# Nanobody replacements against a primase C-terminal domain

The target was the primase alpha helix C-terminal domain protein.

Target sequence: MTMKFLDYLLHGLGEEGGRNVSLTKFVGLLLNKWVDCDIETAYELSQIANNVTPTPLPLEEFDKTFYSIVKAENRKRGIQNG

Starting nanobody, numbered sequentially along the chain: QVQLQESGGGLVQAGGSLRLSCAVSGITISDYFMYWYRQAPGKQRELVAIILDSGETNYADSAKGRFTISRDNTKNTVYLQMDNLKPEDTAVYYCNADNGFDDYWGQGTQVTVSS

Modelled complex:
């Protein structure tokens, strides 16, 4: 298990101005073919990271970023959802 | 052996542009998330731009609209186009490759923006 996931869960997405890009990194790593976290679990873990962030991303922005990455991963894999 | 080698830094006046390059050997960049980080003197290293293995990109708020991360998989090279540079962009810029298990860093390239 990589310590970078634990760091997000304990400390969140970082400071204002970097939260969205940090979320992109976190979600991308969770959905990576080597970690291959299921989408529901990735969403919950990402919400935990967002909630421990001193100023969390608004839900609308969070969801837009999260599902954009899901869509990109689905395109990359193509067939894995069959 | 994996190497990430940044280039293209230097001194530029405010409002100017620079293009950073990160030439990569030993790994295939399309298998990795590629990042640009920067670190100004006395400050923590911050994530500036990401390009996922899918090709999707994202940016810190301070870089949005001014910086563009891109890659050329045939040259195994990642770029950061930096436009409308400001003195607060002065930092050492680092290229990073990460797939959740492997974590590779370049040595950095200095960018200095004068007024």
């Amino acid at each position: 298990m990589t310590m970078k996931f634990l760091d997000y869960l304990l400390h969140g997405l970082g400071e204002e101005g970097g939260r969205n890009v940090s979320l992109t990194k976190f979600v991308g790593l969770l959905l990576n073919k080597w970690v291959d976290c299921d989408i529901e679990t990735a969403y919950e873990l990402s919400q935990i990271a967002n909630n421990v962030t001193p100023t969390p991303l608004p839900l609308e922005e969070f969801d837009k970023t999260f599902y954009s990455i899901v869509k990109a991963e689905n395109r990359k894999r193509g067939i894995q959802n069959g | 052996q994996v190497q990430l080698q940044e280039s293209g830094g230097g001194l530029v006046q405010a409002g100017g542009s620079l293009r950073l390059s990160c030439a990569v050997s030993g790994i295939t960049i399309s298998d990795y998330f590629m990042y640009w980080y920067r670190q100004a003197p006395g400050k923590q290293r911050e994530l500036v731009a990401i390009i996922l293995d899918s090709g999707e990109t994202n940016y810190a708020d301070s870089a949005k609209g001014r910086f563009t991360i891109s890659r050329d998989n045939t040259k195994n090279t990642v770029y950061l186009q930096m436009d409308n540079l400001k003195p607060e962009d002065t930092a050492v810029y680092y290229c990073n490759a990460d797939n959740g298990f492997d974590d590779y860093w370049g040595q950095g390239t200095q960018v200095t923006v004068s007024s």

All structures and outcomes described here were predicted by computation, and none was measured in an experiment.

## N58I

The first candidate, N58I in CDR2, was a far poorer predicted binder than its parent, the starting nanobody. N58 had hydrogen-bonded to the target's N20 and T24 while resting against V21 and T24. With isoleucine, the complex could not be modelled reliably. This branched, nonpolar side chain cannot form hydrogen bonds, which probably made it a poor partner for the target's polar groups.

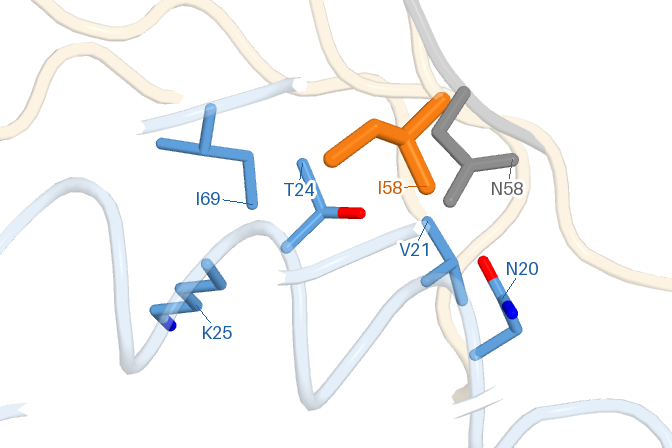
N58I overlaid on the parent's pose near target N20, V21 and T24, with the old side chain gray, the new one orange and target residues blue. Here and below, any dashes link polar atoms that lie close in one sampled model; the text counts only contacts that most of the models share.

## D31G, D53R, G100F and D103R

Together, D31G, D53R, G100F and D103R were predicted to be very harmful. In CDR2, D53 had formed a salt bridge with target K76. D31 in CDR1 had only grazed target W34, while G100 and D103 in CDR3 had brushed target T2 and L29, and K4, respectively. No dependable binding mode emerged. Arginines near target lysines, or new bulk at position 100, might have been responsible, but the effects could not be separated.

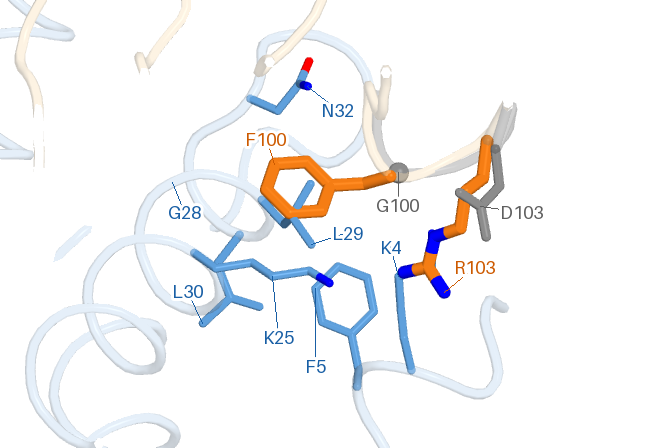
G100F and D103R overlaid on the parent's pose near target K4, K25 and L29.

## D31W

Replacing D31 with tryptophan left predicted binding about the same. Both side chains made only glancing contact with target W34, so this CDR1 position seemed too peripheral for a large ring to add useful packing.

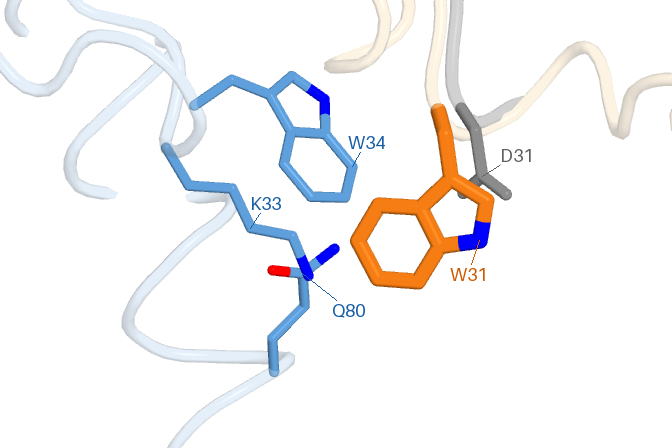
D31W with target K33, W34 and Q80.

## I50M

The CDR2 replacement I50M gave a poorer predicted binder. I50 had sat against the target's V21, T24 and K25, whereas the methionine candidate's placement was uncertain. Methionine is also hydrophobic, but its longer, flexible chain may have fitted this helical surface less well than a compact, branched one.

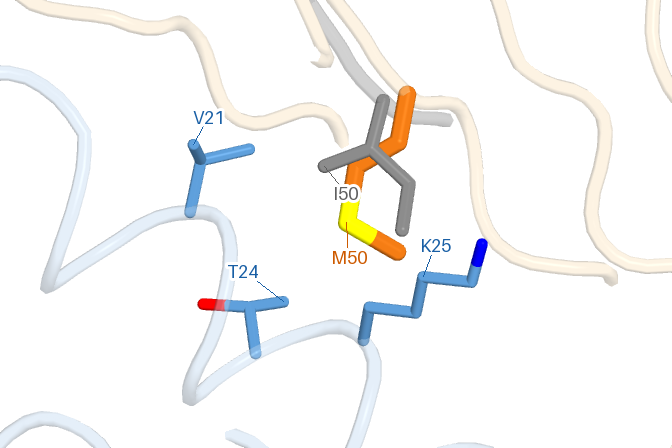
I50M with target V21, T24 and K25.

## F33Y

F33Y, in CDR1, was predicted to be harmless but brought no advantage. F33 had lain against target G28 and L29, whereas tyrosine touched G28 and N32 and hydrogen-bonded to the G28 backbone. Elsewhere, the binder's D98 gained packing on target K4 and L29, while its L52 lost contact with target T24. The gains and losses apparently balanced, and the parent was kept.

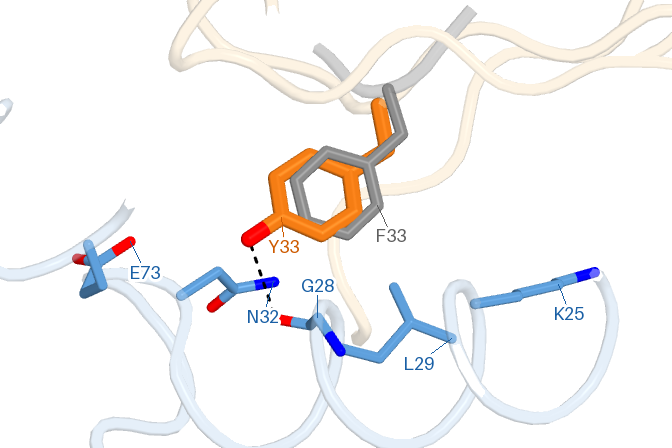
F33Y with target G28, L29 and N32.

## I50D

Aspartate in place of I50 made a much poorer predicted binder. Isoleucine's packing against target V21, T24 and K25 gave way to a complex with no trustworthy arrangement. Although K25 offered an opposite charge, the site probably needed nonpolar contact, and burying a carboxylate carries a steep cost in lost hydration.

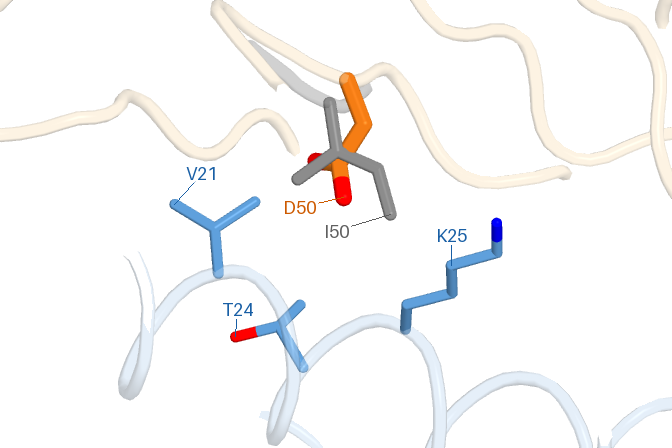
I50D with target V21, T24 and K25.

## I50V

With I50V, predicted binding was essentially unchanged. Valine retained the contacts with target V21 and T24 but no longer reached K25. Like isoleucine, it is nonpolar and branches next to the backbone, suggesting that this shape mattered more than reach. The parent retained I50.

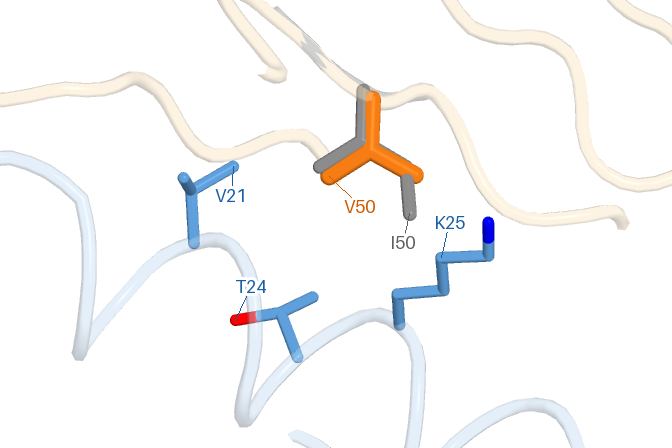
I50V with target V21, T24 and K25.

## F101Y

The CDR3 replacement F101Y was neutral in the predictions. Tyrosine preserved phenylalanine's packing against target W34, added contact with M1 and hydrogen-bonded to the W34 backbone. These additions did not translate into a benefit, perhaps because water can satisfy a hydroxyl just as well.

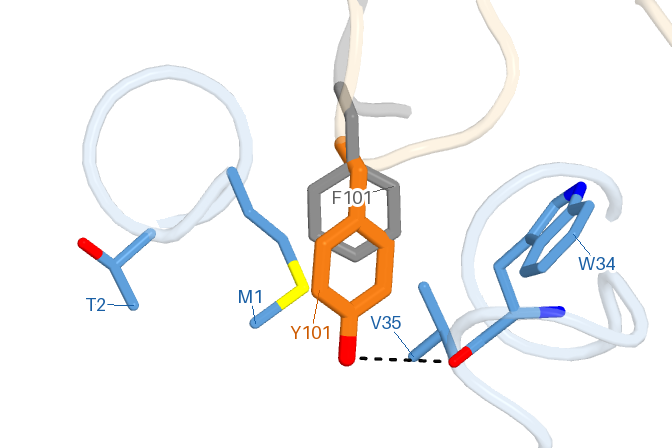
F101Y with target M1, T2, W34 and V35.

## F33R, L52R, Y59K and F101W

The candidate combining F33R, L52R, Y59K and F101W was a far poorer predicted binder. In the parent, F33 had covered target G28 and L29, and F101 had met W34. In CDR2, L52 had rested on target T24 and Y59 had skimmed V21. The new complex could not be placed with confidence. Trading nonpolar packing for positive charge near target K25 was a plausible cause, though no single replacement could be blamed.

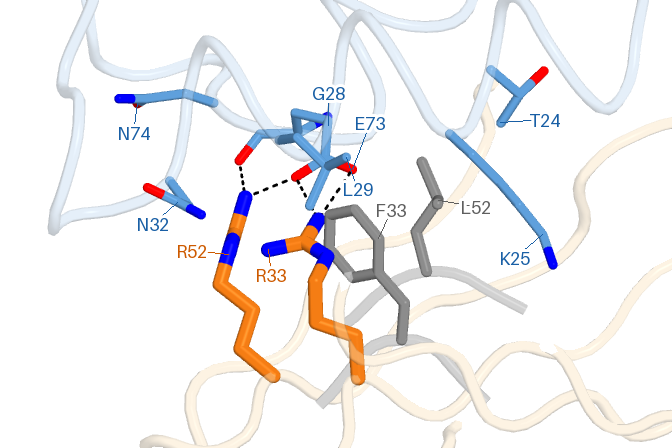
F33R and L52R with target T24, K25, G28 and L29.

## N58D

N58D made no appreciable difference to predicted binding. Aspartate kept asparagine's packing on target V21 and T24 and its hydrogen bond to T24, but lost the bond to N20. Set beside the isoleucine result, this suggested that a small polar group able to bond with T24 was sufficient. N58 stayed in the parent.

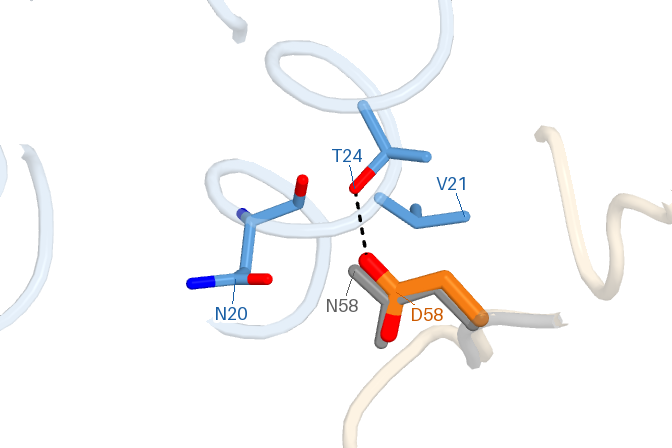
N58D with target N20, V21 and T24.

## D53V

Valine at position 53 was predicted to be harmless, without improving on the parent. D53 had paired with target K76 but also lay near the like-charged E73, and valine scarcely touched either. The binder's S54 gained hydrogen bonding to target E73, and its F33 gained contact with E73 while losing L29. Relief from repulsion, helped by these adjustments, may have offset the missing salt bridge.

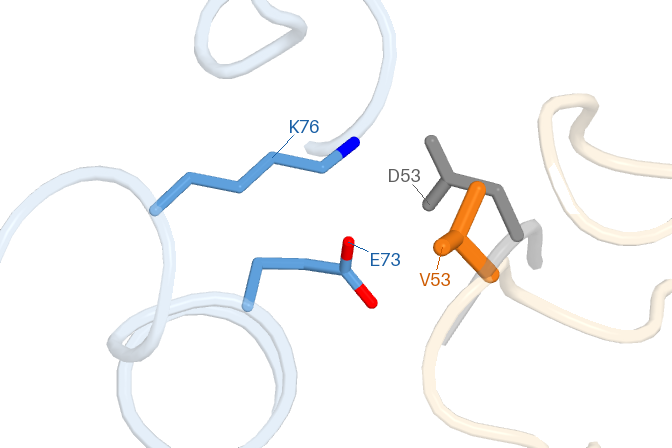
D53V with target E73 and K76.

## F101P

F101P produced a far better predicted binder and became the new parent. Proline packed against target W34, as phenylalanine had, and the neighboring binder residue G100 gained a backbone hydrogen bond to target K4. Proline restricts the backbone, so it may have held CDR3 in a shape suited to that bond while still offering a nonpolar ring to the tryptophan.

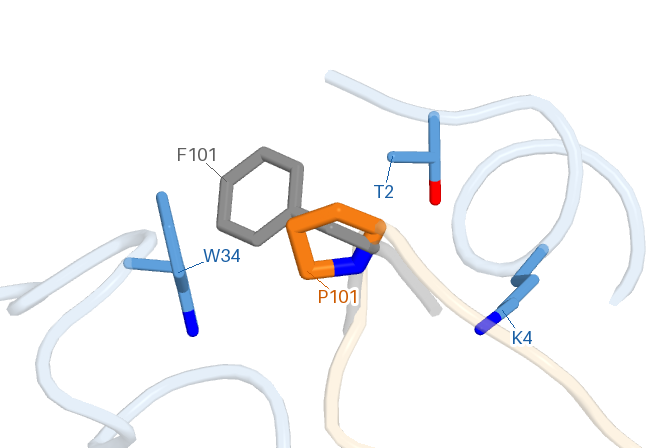
F101P with target T2, K4 and W34.

## I50Q

Introduced into the P101 parent, I50Q was predicted to be strongly harmful. I50 had again packed against target V21, T24 and K25, and glutamine yielded no credible binding geometry. Being both longer and polar, it reinforced the inference that this patch favored compact, branched hydrophobic side chains.

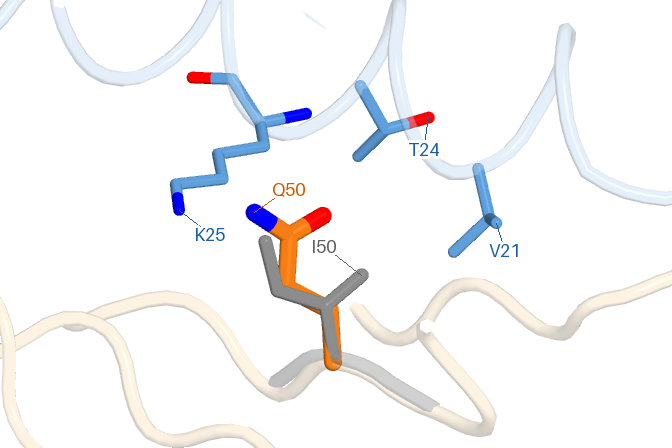
I50Q overlaid on the parent's pose near target V21, T24 and K25.

## F33N

The replacement F33N was predicted to be helpful and was carried forward alongside P101. In this parent, F33 had touched target G28, L29 and N32. Asparagine exchanged that packing for a hydrogen bond to the G28 backbone. The binder's L52 also gained contact with target G28 and I69, and its E56 with target S68. Tyrosine had bonded to G28 without benefit in the earlier parent, so asparagine's smaller size may have mattered too, letting CDR2 settle closer.

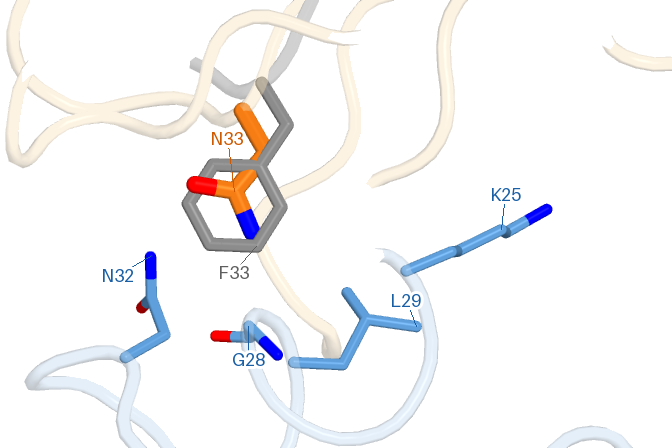
F33N with target G28, L29 and N32.

## Y35F, D53L, G100H and P101L

Combining Y35F, D53L, G100H and P101L gave a much poorer predicted binder, and the parent was retained. F35 in CDR1 still packed against target K25, while L53 traded the salt bridge to target K76 for a backbone hydrogen bond. H100 met target F5 and V35 but lacked glycine's backbone bond to K4, which instead bonded to the backbones of binder N99 and D102. L101 found no stable contact to replace proline's with target W34.

In CDR2, S54 also lost its packing on target K76, and E56 its packing on S68 and I69. Disruption of the glycine–proline pair in CDR3 was a plausible explanation, although this candidate did not isolate it.

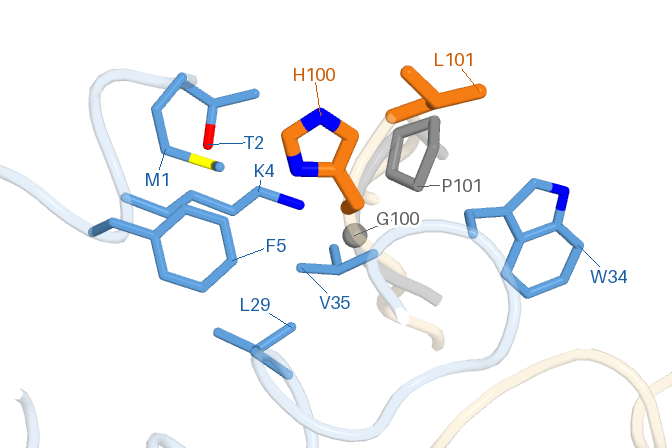
G100H and P101L with target K4, F5, W34 and V35.

## N33H, E56Y, Y59F and N99D

A better predicted binder came from N33H, E56Y, Y59F and N99D, and all were kept. H33 preserved the hydrogen bond to the target's G28 backbone and added packing on G28 and L29. Y56 gave up glutamate's hydrogen bond to target S68, but kept contact with S68, I69 and A72 and extended it to T24. F59, like Y59, only brushed target V21.

In CDR3, D99 made a backbone hydrogen bond to target N32, where N99 had packed against W34. Elsewhere, binder N58 lost a bond to the target's N20 backbone. Broader ring packing at positions 33 and 56 may have helped, but the gain could be credited only to the whole set.

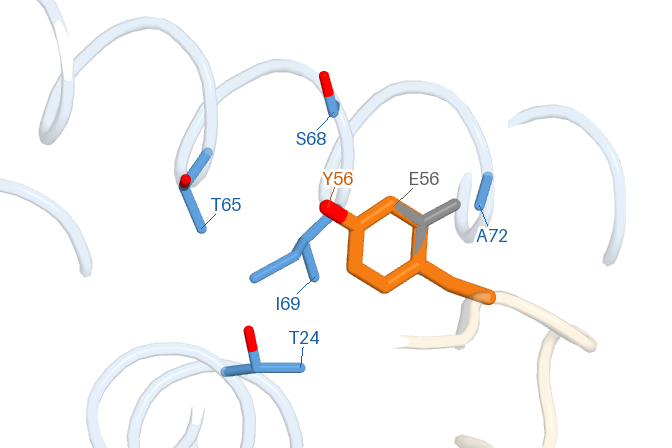
E56Y with target T24, S68, I69 and A72.

## The resulting design and the target's preferences

That last candidate was the best overall and a far better predicted binder than the starting nanobody. It carried F33H, E56Y, Y59F, N99D and F101P, and its interface was modelled with confidence.

Final sequence: QVQLQESGGGLVQAGGSLRLSCAVSGITISDYHMYWYRQAPGKQRELVAIILDSGYTNFADSAKGRFTISRDNTKNTVYLQMDNLKPEDTAVYYCNADDGPDDYWGQGTQVTVSS

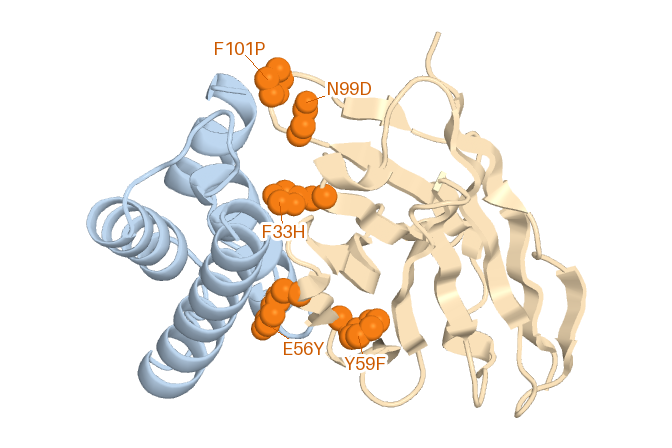
The whole final complex, with the target pale blue, the binder pale orange and side chains that differ from the start shown as orange spheres.

Around target V21, T24 and K25, the predictions favored a compact, branched hydrophobic residue at binder position 50, either isoleucine or valine, and a small polar residue at 58, either asparagine or aspartate. Binder Y35, Y37 and L47 completed the contacts with target K25, while binder D61 bonded backbone to backbone with target G17. These supporting positions were never varied alone.

At target G28, the favored designs placed a modestly sized hydrogen-bond donor, asparagine or histidine, at binder position 33. Binder L52 and Y56 covered the adjoining surface around target T24 and I69, although the tyrosine's own contribution remained unresolved. In CDR3, proline at 101 gave the clearest single predicted gain, meeting target W34 while binder G100 and D98 engaged target K4.

The predictions disfavored methionine, aspartate or glutamine at 50 and isoleucine at 58. Combinations that added several positive charges or replaced the G100–P101 pair also fared badly. A larger side chain at 31 offered no predicted benefit, and the salt bridge from binder D53 to target K76 appeared dispensable.